Redesigning an antibody against a helix-turn-helix regulator

The target is a helix-turn-helix transcriptional regulator from Bdellovibrionota: MSKIKLQDILKVELKVRKLTLNSLAKECSIPPSVLHGWLHGTLPSAKNLHHVKTLSEHLEISIDKLLFGGRASEQQKLILFQSTFTDGKAQYKVTVEKIN

The starting antibody Fv, with heavy and light chains each numbered sequentially: VH: QVQLKQSGPGLVQPSQSLSITCTVSGFPVSKAYYHWVRQSPGKGLEWLGVIDRKGDTKYNTPFTSRLSINKDNSKSQVFFKMNSLQSNDTAIYYCARTPLSNDNYFAYWGQGTLVTVSA VL: DILLTQSPVILSVSPGERVSFSCRASQSIDKRLHWYQQRTNGSPRLLIKYASILMDGIPSRFSGSGSGTDFTLSINSVESEDIADYYCQQGESLPLTFGAGTKLELK

A model of the two together, with the target as the first chain:
Amino acid sequence: MSKIKLQDILKVELKVRKLTLNSLAKECSIPPSVLHGWLHGTLPSAKNLHHVKTLSEHLEISIDKLLFGGRASEQQKLILFQSTFTDGKAQYKVTVEKIN
Amino acid sequence: QVQLKQSGPGLVQPSQSLSITCTVSGFPVSKAYYHWVRQSPGKGLEWLGVIDRKGDTKYNTPFTSRLSINKDNSKSQVFFKMNSLQSNDTAIYYCARTPLSNDNYFAYWGQGTLVTVSA
Amino acid sequence: DILLTQSPVILSVSPGERVSFSCRASQSIDKRLHWYQQRTNGSPRLLIKYASILMDGIPSRFSGSGSGTDFTLSINSVESEDIADYYCQQGESLPLTFGAGTKLELK
């Protein structure tokens, strides 16, 4: 079972950016109490899980890495092709990865 | 996912103006910071300026007299205009973004717009 | 302005070799040094932020180190798809500045 890494990741990101928790909360429009809880080990709940996505978007860290630190062993992903296109109604993203 | 799409390449005559539109999807334009960077054989990668969430700008010193960056939050567009182009302004021009005020690295870039200034 | 000096200008290696790219800043930039890969006809691709934090989707053979003025990007075992230009960029102060780049090529 994967260990939740959100607390550790958030600590690192605040430190490298030299941001306070309140400044990050303000820029992301996330309640400071939510970030405070996460910074001190509280896990995301159903009520505030959407803020994990918001944090992921602002920190530019995937939700998988933000919550779980990535896989236990470093995953070697080779992206062979990545493109986004539209048919005028929707956007589509194609990613081709070398898994092995 | 955030995407930045730039208007197409341009051929510009000397002393004319350059306009590039960067259309942003996947994140509100109003909640991020947009930079312009160009790449030329003579000077490599060169930062040109930034527009913040409020629409205030900062420009690299050599460009302050001829560069204008604007945006339209409702259209999800950022506009780049540079006046009085000369041959040494031939470059690929990129828009790029940062989501936080203290982040000065670029995970998202436009595809680039090749601008050629005729001799 | 903060000057970034990259060395060498060209790295010629065989596949599987370890390589290191150097970037030196004209004044301390703490850890606000970022590394980019640019393939022919492509936009710059962010590899590493804040000197050592590997971006999602970047292979683990890439790593970065350094603080202050001296920074290193490393590839443990070069693969053919790593052939590109590599740039460092400082994010400490405006104007933001880039190094002149190091070209990685195969022997």

All structures here are predicted, and the binding outcomes are computed from them rather than measured.

With heavy phenylalanine 27 to glutamine and heavy tyrosine 33 to leucine, the modelled complex seems far more loosely bound. In CDR-H1, Phe27 originally rests against target Glu57 and His58, while Tyr33 only grazes target Glu27. The mutant has no reliable pose, so losing either aromatic ring could be responsible.

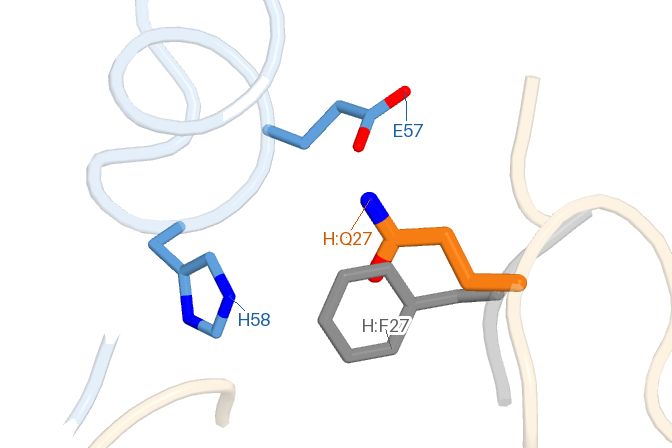
Heavy phenylalanine 27 to glutamine near target Glu57 and His58, with the old side chain gray, the new orange and the target blue. Throughout, dashed lines are the polar contacts of just the one model drawn; only those that persist from model to model count as bonds in the text.

Here's the deal with heavy leucine 100 to asparagine: it is predicted to bind much worse. This CDR-H3 leucine nestles against target Leu24, Glu27 and His58. Asparagine is similar in size but polar, and the complex no longer settles convincingly, suggesting that this spot needs a hydrophobic side chain.

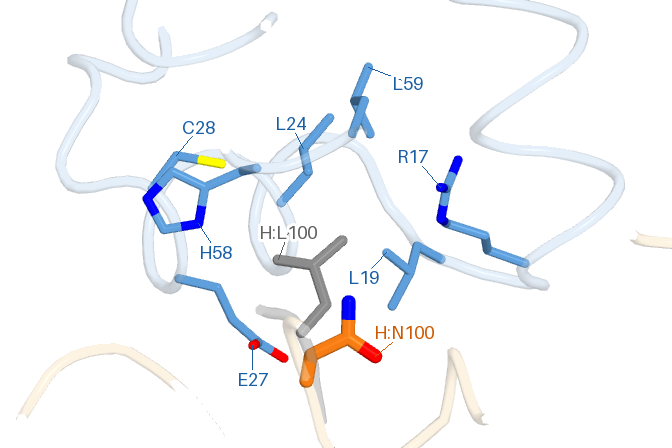
Heavy leucine 100 to asparagine, overlaid on the earlier pose near target Leu24, Glu27 and His58.

Combining heavy arginine 53 to tyrosine, heavy leucine 100 to threonine, light lysine 49 to proline and light aspartate 56 to tyrosine greatly weakens predicted binding. Besides disturbing the leucine's packing, this removes the charges behind salt bridges from heavy Arg53, light Lys49 and light Asp56 to target Glu27, Glu13 and Lys65, respectively. No dependable pose emerges to help apportion blame.

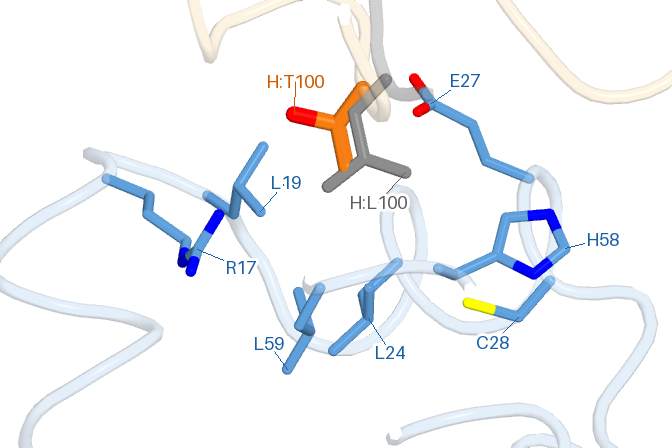
Heavy leucine 100 to threonine beside target Leu24, Glu27 and His58.

Put simply, heavy arginine 97 to lysine, heavy leucine 100 to valine, light leucine 54 to phenylalanine and light aspartate 56 to glutamine together make the modelled binder stick far less tightly. Lysine keeps the charge that pairs with target Glu60, and valine stays hydrophobic, but both are shorter. The light replacements alter residues that hold target Ser62 and Lys65. Again the pose is uncertain and the cause unresolved.

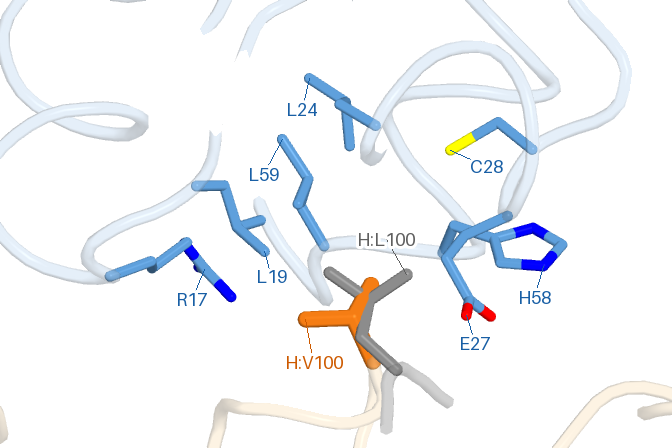
Heavy leucine 100 to valine beside target Leu24, Glu27 and His58.

A quick pass on heavy proline 99 to methionine: it seems to help predicted binding. Both residues lie against target His58 and Glu60, but flexible methionine may let CDR-H3 settle better. Heavy Leu100 now also reaches target Arg17, and heavy Tyr105 hydrogen-bonds to Glu60, while heavy Asn102 and Tyr108 lose packing contacts. This mutant becomes the parent sequence.

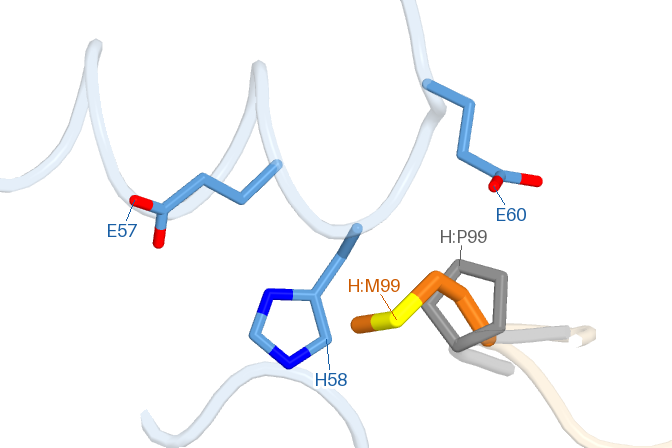
Heavy proline 99 to methionine near target His58 and Glu60.

According to the structural model, combining heavy serine 101 to arginine, heavy tyrosine 105 to proline, light arginine 32 to glutamine and light leucine 54 to serine increases binding. Heavy Arg101 trades serine's hydrogen bonds to target Glu27 for one to the target's Arg17 backbone, and lies along target Leu19. Heavy Pro105 gives up tyrosine's hydrogen bonds, and heavy Asp103 loses its salt bridge to Arg17.

Light Ser54 keeps the backbone bond to target Lys65, while light Gln32 shifts its hydrogen bond from the target's Arg17 backbone to Val16's. Removing a positive charge near target Lys18 may favor that lysine's new salt bridge with light Glu92. No replacement can take sole credit, and all four join the parent sequence.

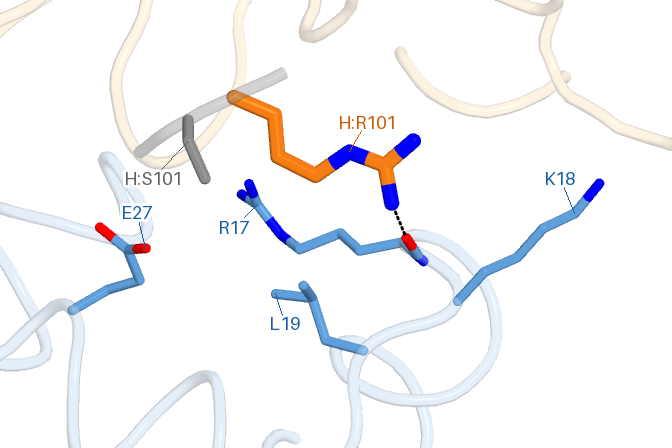
Heavy serine 101 to arginine among target Arg17, Lys18, Leu19 and Glu27.

With heavy arginine 97 to tyrosine, the predicted complex seems far more loosely bound. The salt bridge to target Glu60 disappears, and tyrosine finds no lasting partner. Light Asp30 also loses its bridge to target Lys18. New hydrogen bonds to target Glu27 do not compensate, suggesting that the arginine anchors the wider interface.

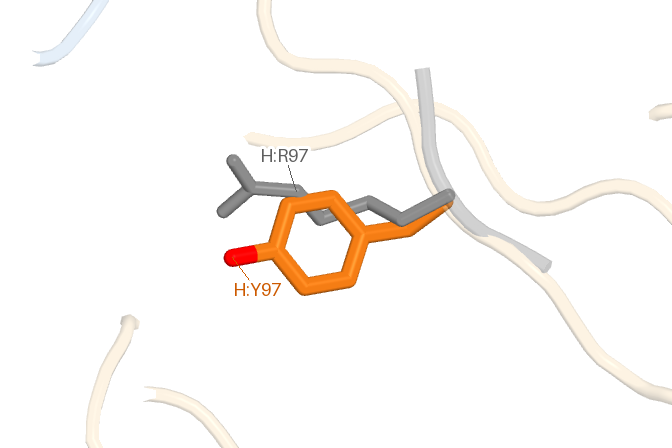
Heavy arginine 97 to tyrosine, with no target residue close enough to draw.

As for heavy arginine 97 to proline with heavy arginine 101 to lysine, this mutant is expected to bind much worse. The bridge to target Glu60 goes again, and Lys101 leaves target Arg17 and Leu19, bonding through its backbone to target Glu27. Light Lys49 also loses target Glu13. Given the tyrosine result, losing Arg97 could be explanation enough.

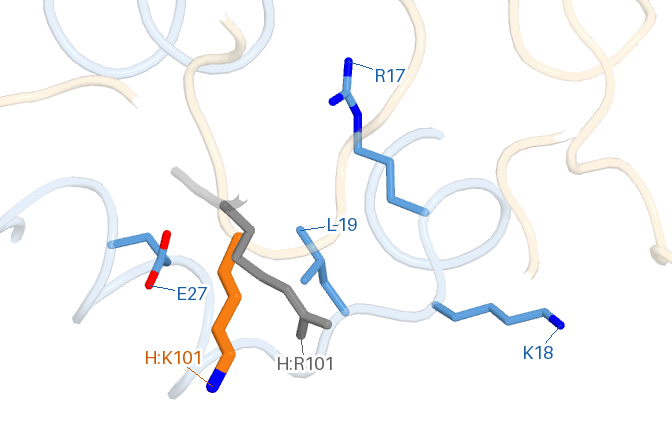
Heavy arginine 101 to lysine near target Arg17, Leu19 and Glu27.

Pairing light serine 54 to methionine with light glutamate 92 to glycine weakens computed binding. Position 54 keeps its bond to target Lys65, which uses the backbone and needs no particular side chain. Glycine, however, erases the CDR-L3 salt bridge to target Lys18. That is a plausible cause, though heavy Asp103 also ends up near the like-charged target Glu60.

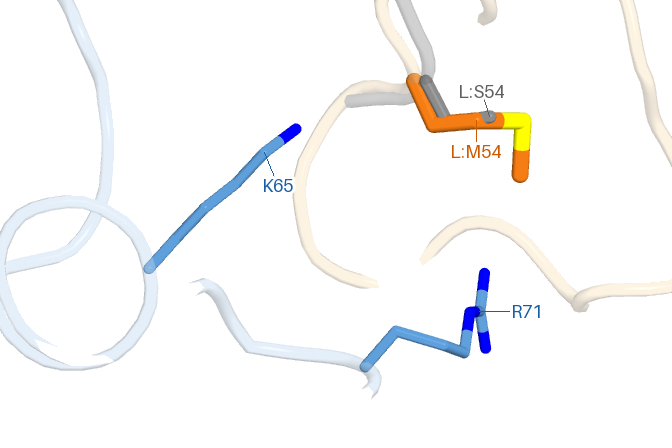
Light serine 54 to methionine near target Lys65 and Arg71.

In short, heavy asparagine 104 to valine with light serine 54 to leucine makes the modelled binder stick less tightly. Asn104 only brushes target Arg17, valine has no stable contact, and light 54 still bonds to target Lys65. Heavy Ala107 slips off target Glu60, but these small shifts do not clearly explain the decline.

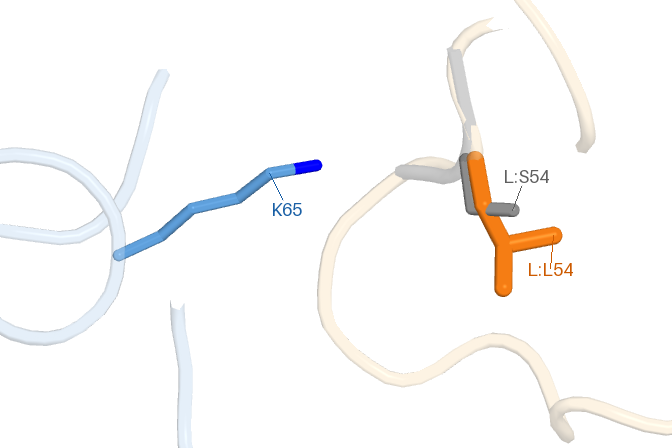
Light serine 54 to leucine beside target Lys65.

A quick look at light lysine 49 to histidine with light aspartate 56 to glycine: the pair seems to hurt predicted binding badly. Shorter, mostly neutral histidine loses the framework lysine's salt bridge to target Glu13. In CDR-L2, glycine abandons the hydrogen bonds to target Ser62 and the packing against Ser62 and Lys65. Either loss could matter.

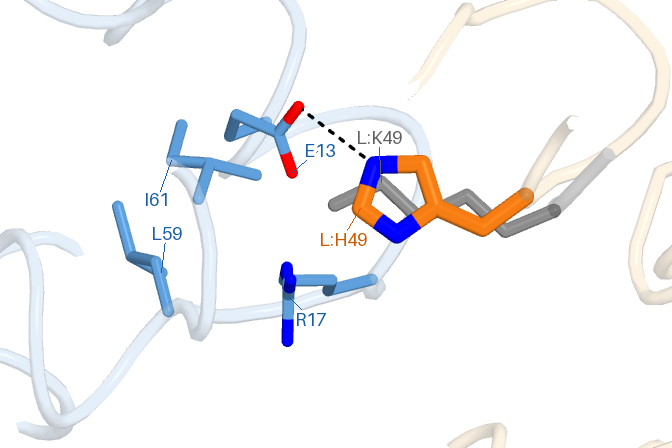
Light lysine 49 to histidine near target Glu13, Arg17, Leu59 and Ile61.

In the structural model, heavy tyrosine 108 to lysine with light aspartate 56 to glutamate increases binding. Lys108 has less contact with target Glu60 than tyrosine did, though its charge may suit that acidic neighbor. Glu56 preserves aspartate's contacts with target Ser62 and Lys65. Elsewhere, heavy Arg53 and Arg101 gain hydrogen bonds to the target backbone at Glu27 and Lys18, respectively, and light Gln32 packs against Lys18, while light Ser54 lets go of Lys65. The gain may therefore be indirect. Both replacements enter the parent sequence.

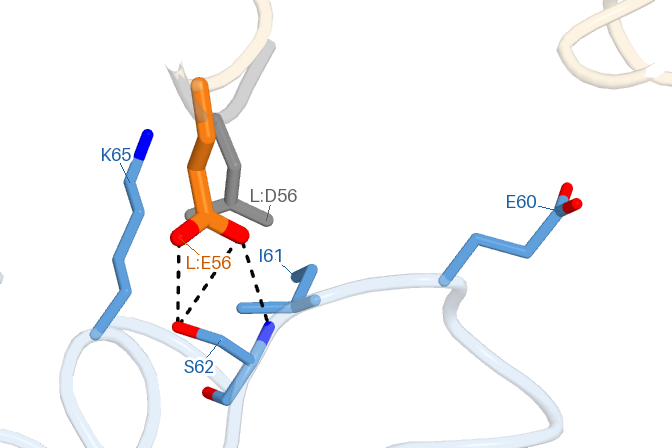
Light aspartate 56 to glutamate beside target Ser62 and Lys65.

With heavy tyrosine 33 to histidine and heavy leucine 100 to proline, the computed complex seems much more loosely bound. His33 loses tyrosine's faint touch on target Glu27. Of the leucine's partners, target Arg17, Leu24, Glu27 and His58, proline retains only His58, and heavy Arg53 releases Glu27. The leucine looks the likelier cause, given the earlier asparagine result.

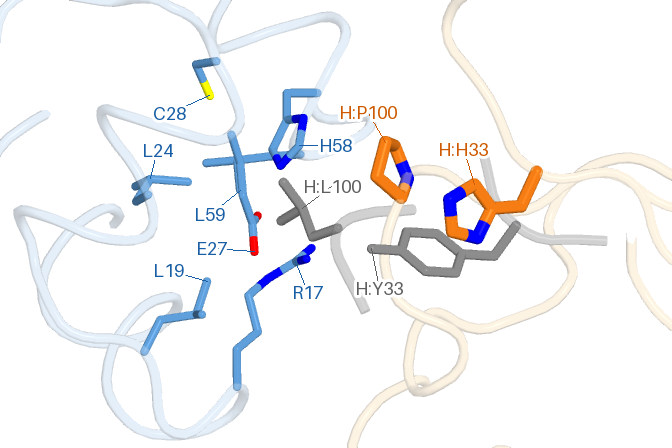
Heavy leucine 100 to proline and tyrosine 33 to histidine, with target Arg17, Leu24, Glu27 and His58.

Here's how light glutamate 56 to glutamine fares: it is predicted to bind far worse. Glutamine still touches and hydrogen-bonds to target Ser62, but loses the bond to its backbone and the packing on target Lys65. Since the two side chains are nearly the same shape, the negative charge probably matters.

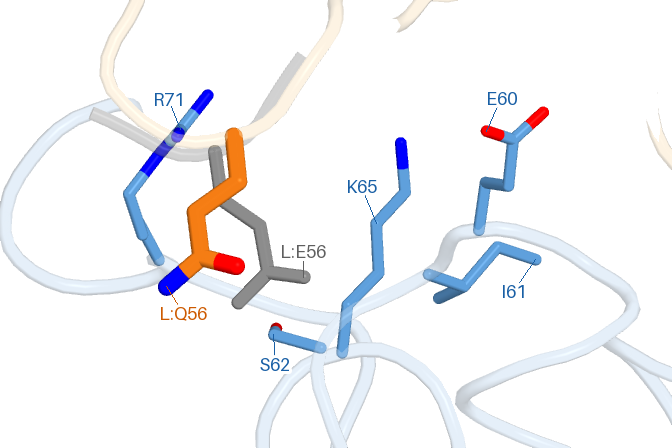
Light glutamate 56 to glutamine near target Ser62 and Lys65.

Heavy arginine 53 to lysine leaves predicted binding about as it is. This CDR-H2 position keeps its salt bridge to target Glu27 and loses only the hydrogen bond to that residue's backbone, so positive charge appears sufficient. The parent sequence keeps arginine.

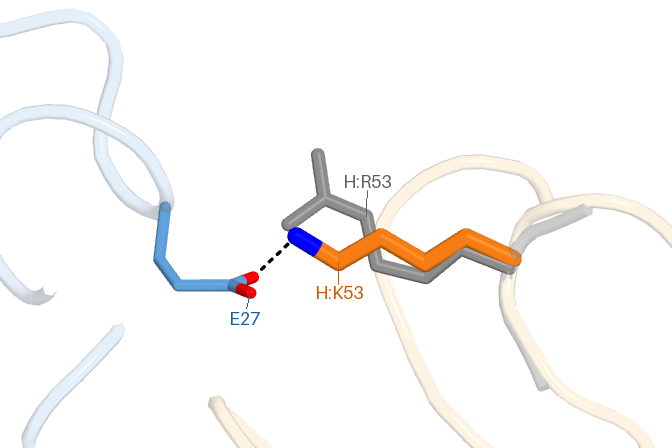
Heavy arginine 53 to lysine beside target Glu27.

The best design carries heavy Met99, Arg101, Pro105 and Lys108 with light Gln32, Ser54 and Glu56. It has a confidently modelled interface and is predicted to bind far better than the starting antibody: VH: QVQLKQSGPGLVQPSQSLSITCTVSGFPVSKAYYHWVRQSPGKGLEWLGVIDRKGDTKYNTPFTSRLSINKDNSKSQVFFKMNSLQSNDTAIYYCARTMLRNDNPFAKWGQGTLVTVSA VL: DILLTQSPVILSVSPGERVSFSCRASQSIDKQLHWYQQRTNGSPRLLIKYASISMEGIPSRFSGSGSGTDFTLSINSVESEDIADYYCQQGESLPLTFGAGTKLELK

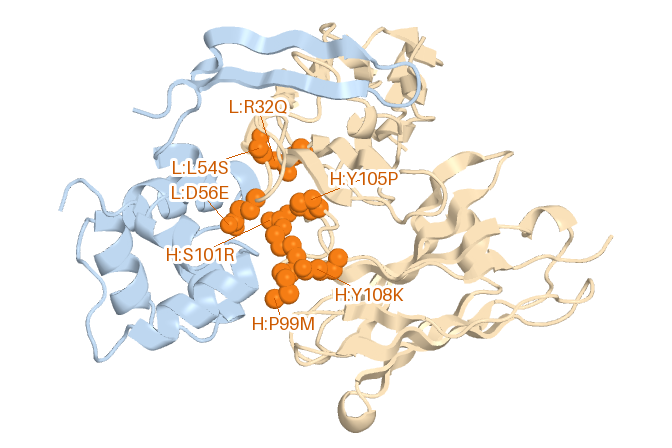
The final complex, with the target pale blue, the binder pale orange and changed side chains as orange spheres.

The predictions favor a hydrophobic CDR-H3 contact supported by complementary charges. Single replacements make the clearest case: leucine at heavy 100 against target Leu24 and His58, methionine at heavy 99 against His58 and Glu60, arginine at heavy 97 for Glu60, and an acid at light 56 beside target Ser62 and Lys65. Heavy 53 can meet target Glu27 with arginine or lysine.

Less directly, they favor keeping heavy Phe27 against target Glu57, heavy Arg101 along target Leu19, light Lys49 opposite target Glu13, and light Asp30 and Glu92 around target Lys18, with neutral glutamine at light 32. Light Tyr50 and Ile53 cover target Val16 but remain untested. Avoid polar or shorter side chains at heavy 100, and avoid neutralizing heavy 97 or light 56, even with a residue of similar size.